Reshaping a nanobody against a probable Bacteroidota lipoprotein

The nanobody covers a mixed surface of helices, strands and loops on its target, a probable lipoprotein from Bacteroidota. Aliphatic and aromatic side chains lie there alongside polar and charged ones. All structures and outcomes here are computational predictions, not experimental measurements.

Target sequence: MEKLKFTLLSLCFVLFSCKNDMKFEKSGWNQKGDLNSYKNRENMLEDLTNNHKLKGISYSKVIDLLGLPENYSDEKFNTLSYNIVTEYGNDIDPVYIKILEIKLTKDSIVENYKIVEIEN

Starting nanobody: QVQLQESGGGLVQAGGSLRLSCAASGNIFRIKIMGWYRQAPGKEREFVASITSSGMTFYADSVKGRFTISRDNAKNTVYLQMNSLKPEDTAVYYCAVTVEINPRLGIGNEYWGQGTQVTVSS

Folding the sequences together gives this model.
Amino acid sequence: MEKLKFTLLSLCFVLFSCKNDMKFEKSGWNQKGDLNSYKNRENMLEDLTNNHKLKGISYSKVIDLLGLPENYSDEKFNTLSYNIVTEYGNDIDPVYIKILEIKLTKDSIVENYKIVEIEN
Amino acid sequence: QVQLQESGGGLVQAGGSLRLSCAASGNIFRIKIMGWYRQAPGKEREFVASITSSGMTFYADSVKGRFTISRDNAKNTVYLQMNSLKPEDTAVYYCAVTVEINPRLGIGNEYWGQGTQVTVSS
Repeated sequence: MEKLKFTLLSLCFVLFSCKNDMKFEKSGWNQKGDLNSYKNRENMLEDLTNNHKLKGISYSKVIDLLGLPENYSDEKFNTLSYNIVTEYGNDIDPVYIKILEIKLTKDSIVENYKIVEIEN
Repeated sequence: QVQLQESGGGLVQAGGSLRLSCAASGNIFRIKIMGWYRQAPGKEREFVASITSSGMTFYADSVKGRFTISRDNAKNTVYLQMNSLKPEDTAVYYCAVTVEINPRLGIGNEYWGQGTQVTVSS
């Protein structure tokens, strides 16, 4: 029993570490899961933000790298949104979301980005 | 549900022009981005052009200066005027839209058309 519990904890840490260390690549980034979720985006997010230049690239380069964003906001002035995590629980509306927001300048260049988490 | 209907594709000689149209219908509230993508045989689908609800436009380098995107928000229709066509422009052209479905949470979704064939003969 203790060996089994230790093994399960060890597997959990290994899986979590591998997810956080997943190398970014476009096909995996766009791989869909259930309910229009994405299987790999959360796992690739650290590699994307640390090892791929986002700040200073053009809109066309963002689309080449990440694909079509799921949302866009005029109210936030040229902000693209990529869904990272969406958890529904037992509700029609999600109870937790994580989004990558990419803000563009008026010249369509990435000014900055941020990770937004919303618990509902 | 959102439905997209493309039209305007066809066969044209190099140097010619075509105008693509894509009308969105269904639950079309808060369409944020309308755009065009293309896929040539044996190649990955690539971005062509897009236009935001505020009228901001974006183009792939390969089409800049030859293609013009526009939209009619009253008709929920996006257009792609394709001038100076080259054989390299031969592809299936897809319309795609991004629709905000929960503005409080900033959640949206994407919808794709079935595509329209554009063939540019040399």

Residues are numbered sequentially along each chain, not by an antibody scheme. Each round mutates the current lead, initially the starting nanobody.

What happens with S54V, T98V, L105Y and I107A? In CDR2, Ser54 grazes target Tyr72 and Asp74. In CDR3, Thr98 rests on target Glu70, Leu105 on Pro94 and Asn120, and Ile107 on Pro94 and Ile97.

Result: The set is strongly disfavored by the calculation, which finds no reliable pose. Trimming Ile107 may cost hydrophobic contact, but the four effects cannot be separated.

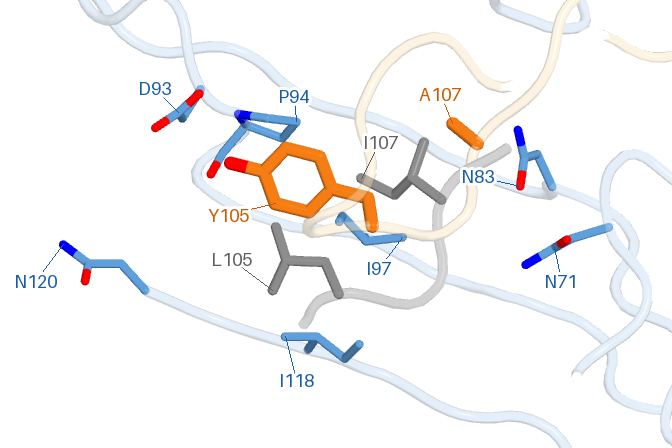
L105Y and I107A, with old side chains gray, new ones orange, and target residues including Pro94, Ile97 and Asn120 blue. Each close-up shows one of several predicted models, with close polar atoms joined by dashes; some don't hold up in repeat predictions, and the text doesn't count them.

How do I33F, N102G, R104Y and N109S fare? CDR1 Ile33 lies against target Tyr72. In CDR3, Asn102 brushes target Asp93, Arg104 has no steady partner, and Asn109 pairs its backbone with that of target Glu70.

Result: They are predicted to be highly deleterious. The nanobody cannot be placed with confidence, so no contacts explain the loss.

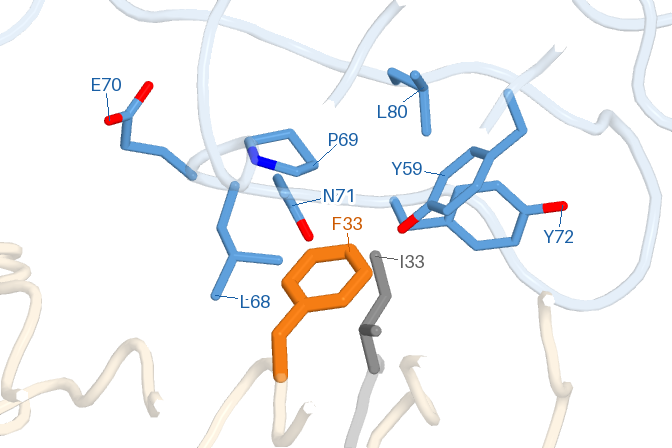
I33F near target Leu68, Pro69 and Tyr72.

What about Y59W, R104S, G106A and I107R? The binder's Tyr59, in CDR2, skims target Ser60. Arg104 lacks a lasting contact, the Gly106 backbone hydrogen-bonds to target Asn71, and Ile107 covers target Pro94 and Ile97.

Result: The calculation strongly disfavors them and gives no dependable pose. A charged arginine on that nonpolar patch is one possible cause.

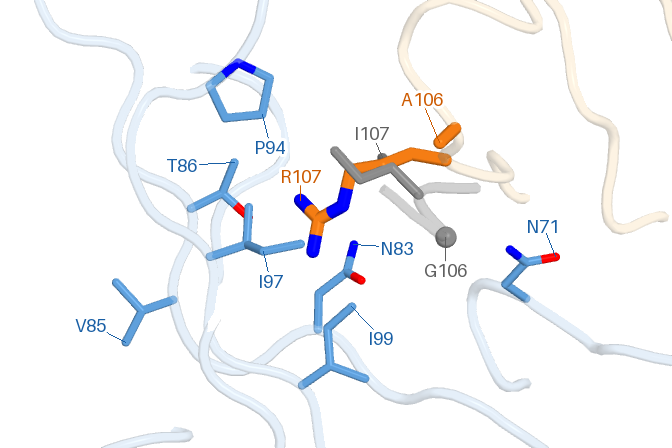
I107R and G106A near target Asn71, Pro94 and Ile97.

What does E110Q do alone? CDR3 Glu110 touches target Leu68 and forms a salt bridge with target Lys32, while sitting near the like charge of Glu70.

Result: It is predicted to be beneficial and gives the new current lead. Gln110 keeps the Leu68 contact and hydrogen-bonds to target Tyr38, Glu70 and the Leu68 backbone, and binder Asn109 gains a bond to target Asn36. Replacing repulsion with a neutral amide that can donate hydrogen bonds probably outweighs the lost salt bridge.

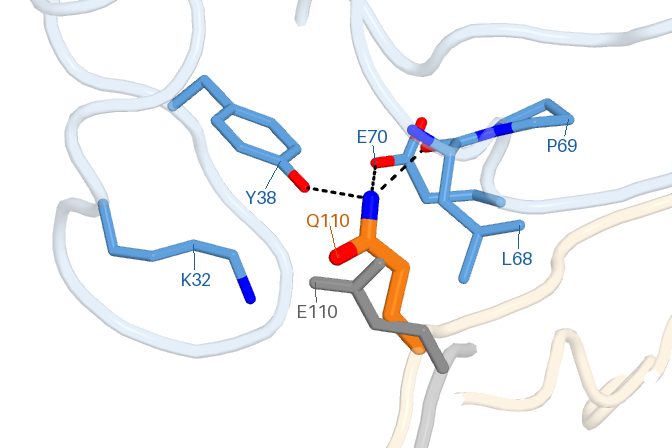
E110Q among target Lys32, Tyr38, Leu68 and Glu70.

How does G108V affect CDR3? The Gly108 backbone hydrogen-bonds to target Asn83.

Result: It is heavily disfavored by the calculation. The pose shifts, and Val108 meets target Glu70 and bonds through its backbone to target Lys32 instead. Binder Glu100 loses its hold on target Asn71. The original loop shape may need glycine's small size or flexibility.

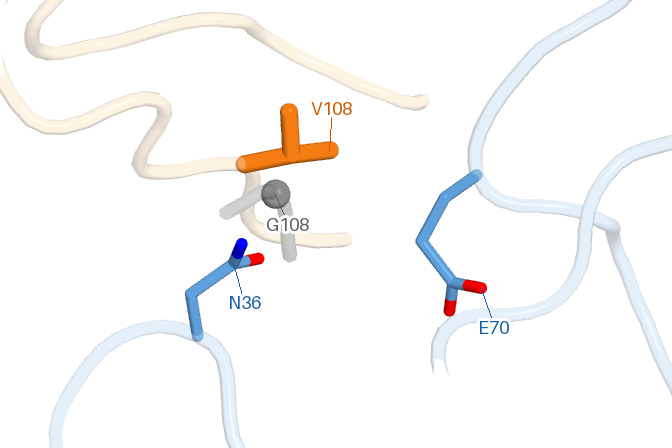
G108V near target Asn36 and Glu70.

What if G106R accompanies G108F? These glycines make backbone hydrogen bonds to target Asn71 and Asn83, respectively.

Result: The pair is predicted to be very deleterious. Both bonds disappear, Arg106 scarcely reaches target Ile97, and Phe108 leans on target Glu70. Binder Ile107 also leaves target Pro94, suggesting that the added bulk displaces the loop.

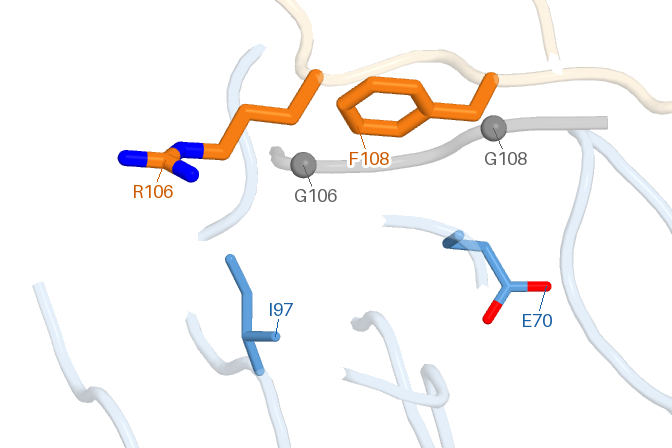
G108F and G106R with target Glu70 and Ile97.

What follows from K32N, R104Y, N109K and Q110A? The binder's Lys32, in CDR1, rests on target Tyr72. In the current lead, Arg104 pairs with target Asp93 and bonds to Asn120, Asn109 bonds to target Asn36 and Glu70, and Gln110 to target Tyr38, Leu68 and Glu70.

Result: The calculation disfavors them by a wide margin. Asn32 adds hydrogen bonds and Lys109 keeps the existing ones, but Tyr104 has no steady partner and Ala110 merely touches target Leu68. The polar links lost at 104 and 110 are plausible causes.

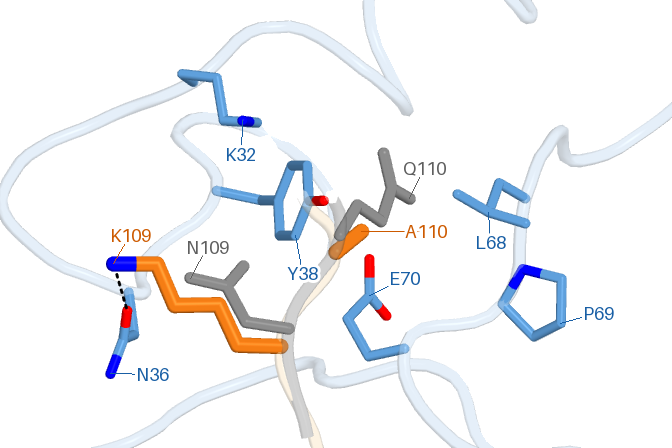
Q110A and N109K near target Asn36, Tyr38, Leu68 and Glu70.

What difference does M56Y make? CDR2 Met56 lies against target Asn78.

Result: It is predicted to be neutral and is not kept. Tyr56 retains that contact and hydrogen-bonds to target Ser108 and the Lys106 backbone, perhaps only replacing bonds to water.

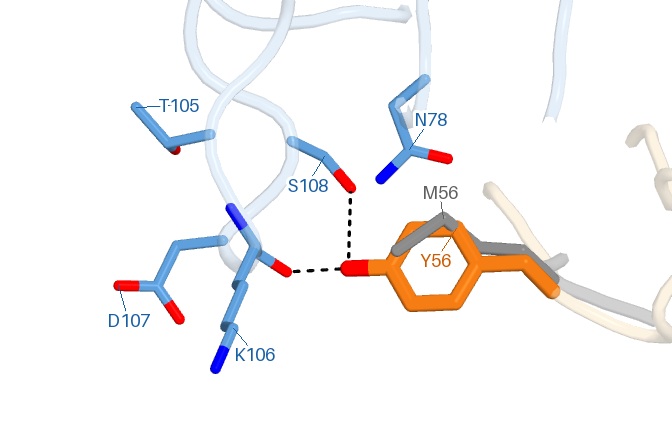
M56Y beside target Asn78, Lys106 and Ser108.

How do E100Y and Q110Y fare together? CDR3 Glu100 hydrogen-bonds to target Asn71, and Gln110 to target Tyr38, Leu68 and Glu70.

Result: A strongly deleterious effect is predicted, with no trustworthy pose. The rings may be too large for these polar sites, though neither is tested alone.

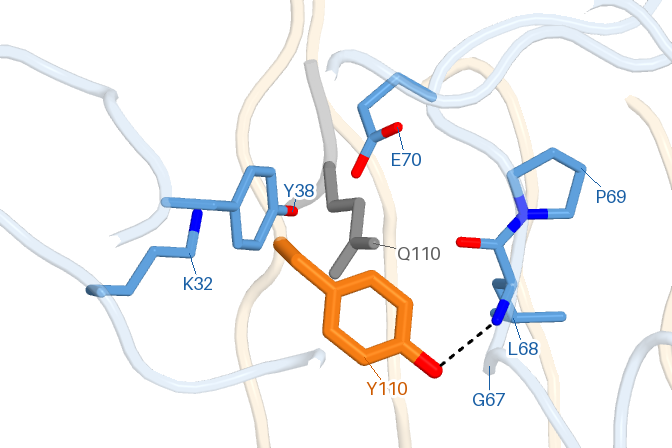
Q110Y near target Tyr38, Leu68 and Glu70.

What comes of Y59F, L105Q, I107V and G108D? Binder Tyr59 grazes target Ser60, Leu105 and Ile107 share target Pro94, Ile107 also meets Ile97, and Gly108 bonds to target Asn83.

Result: This variant is sharply disfavored by the calculation. Phe59 still grazes Ser60, but the pose moves, taking Gln105 and Val107 to target Tyr88 and Asp108 to target Glu70. Like valine and phenylalanine at 108, aspartate loses the Asn83 bond, which again suggests a need for glycine.

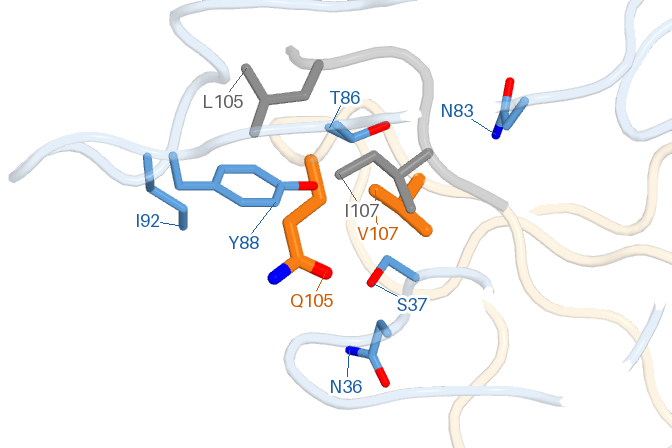
L105Q and I107V near target Asn83, Thr86 and Tyr88.

What do N109E and Q110E change? Asn109 bonds to target Asn36 and the Glu70 backbone, and Gln110 to target Tyr38, Leu68 and Glu70.

Result: They are predicted to be deleterious. Glu109 keeps the Asn36 bond but loses the backbone pairing. Glu110 regains its salt bridge to target Lys32, and probably its repulsion from Glu70 too.

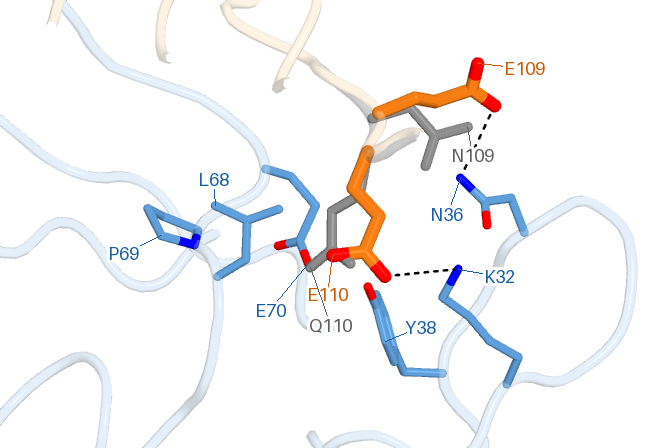
Q110E and N109E with target Lys32, Asn36 and Glu70.

And N109T alone? Asn109 hydrogen-bonds to target Asn36 and pairs backbones with target Glu70.

Result: The calculation finds it neutral, and the current lead stays. Thr109 preserves both interactions, so another small polar residue seems to serve equally well.

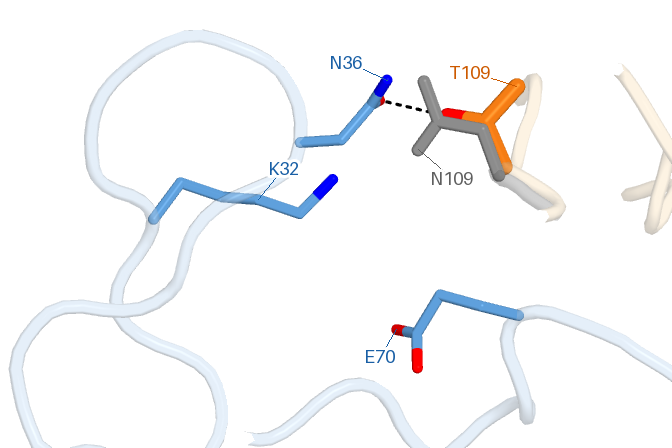
N109T near target Lys32, Asn36 and Glu70.

What happens when M56R joins N109E? Met56 touches target Asn78, and Asn109 bonds to target Asn36 and Glu70.

Result: The pair is favored by the calculation and is carried into the current lead. Arg56 hydrogen-bonds to target Ser108, Glu109 forms a salt bridge with target Lys32, and the binder's own Lys32 gains one with target Asp74. With 110 neutral, Glu109 may have the target lysine to itself, although the gain cannot be assigned to either mutation.

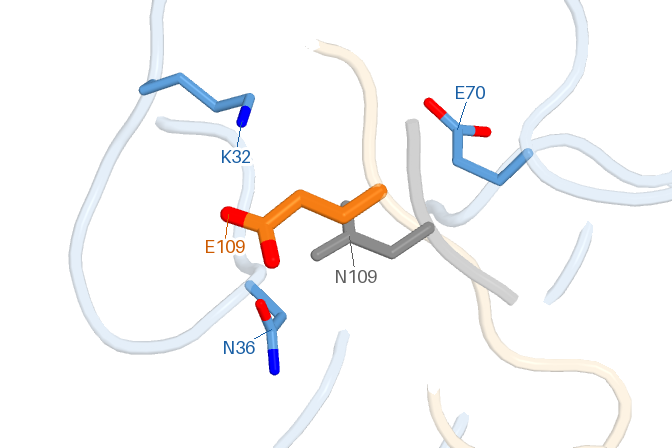
N109E near target Lys32, Asn36 and Glu70.

How do S50T, S54R, R56Y and L105I compare? CDR2 Ser50 lightly contacts target Tyr59, Ile63 and Leu68, and Ser54 now has no steady partner. Arg56 bonds to target Ser108, and Leu105 rests on target Pro94.

Result: They are predicted to be highly deleterious. Thr50 bonds to target Tyr59, Arg54 skims target Tyr72 and Asp74, Tyr56 meets target Phe77, and Ile105 covers target Pro94 and Ile97. These contacts do not explain the loss.

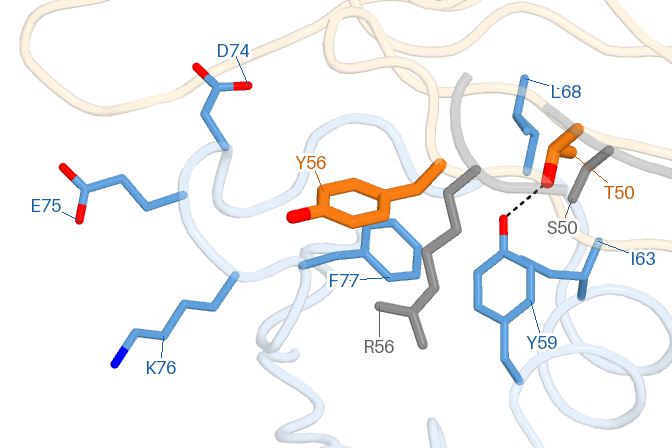
R56Y and S50T near target Tyr59, Ile63 and Phe77.

What about F29L, K32N, F58V and G106L? CDR1 Phe29 has no lasting target contact, while binder Lys32 engages target Asn71, Tyr72 and Asp74. CDR2 Phe58 lies against target Tyr59, Phe77 and Ser108, and Gly106 now only brushes target Asn71.

Result: The calculation favors the set, making this the current lead. Leu29 stays off the interface, Asn32 touches target Tyr72 and bonds to the Glu70 backbone, and Val58 meets target Tyr59 and Ser60. Leu106 nestles against target Asn71 and Ile99, with a backbone bond to Asn83. That added packing may help, but no mutation is isolated, and K32N also appears in a disfavored set.

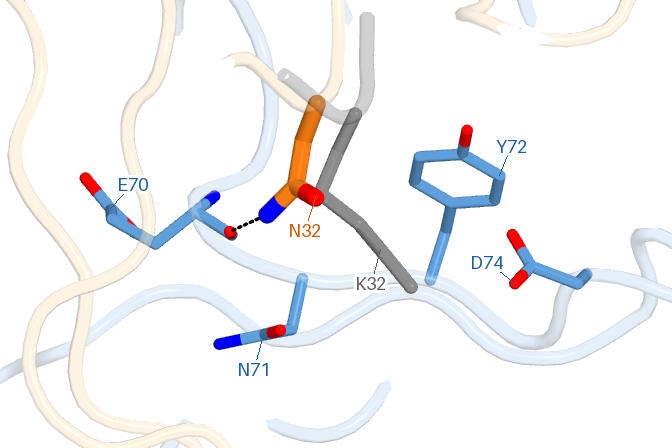
K32N beside target Glu70, Asn71, Tyr72 and Asp74.

This design is the overall best, strongly favored over the start and with a confidently predicted interface. It carries F29L, K32N, M56R, F58V, G106L, N109E and E110Q.

Final nanobody: QVQLQESGGGLVQAGGSLRLSCAASGNILRINIMGWYRQAPGKEREFVASITSSGRTVYADSVKGRFTISRDNAKNTVYLQMNSLKPEDTAVYYCAVTVEINPRLLIGEQYWGQGTQVTVSS

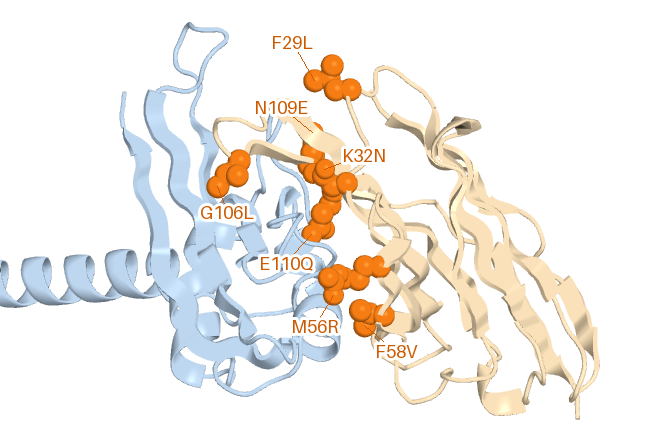
The final complex, with the target pale blue, the binder pale orange and side chains that differ from the start as orange spheres.

The predictions favor a CDR3 with a hydrophobic stretch followed by a polar one. Aliphatic residues at 105 to 107 cover target Pro94, Ile97 and Ile99, and glycine at 108 keeps a backbone bond to target Asn83. Position 109 accepts asparagine or threonine beside target Asn36, or glutamate facing target Lys32 when accompanied by Arg56 and Gln110. Glutamine at 110, bonding around target Tyr38 and Leu68, is the only gain traced to a single mutation. Outside CDR3, binder Ile33, Tyr37, Phe47, Thr52 and Val58 supply nonpolar surface for target Tyr59, Ile63, Leu68 and Tyr72.

The predictions argue against replacing Gly108 or placing an acid at 110 beside target Glu70. Less certainly, since other mutations come along, they also disfavor shrinking or charging Ile107 and putting alanine or tyrosine at 110.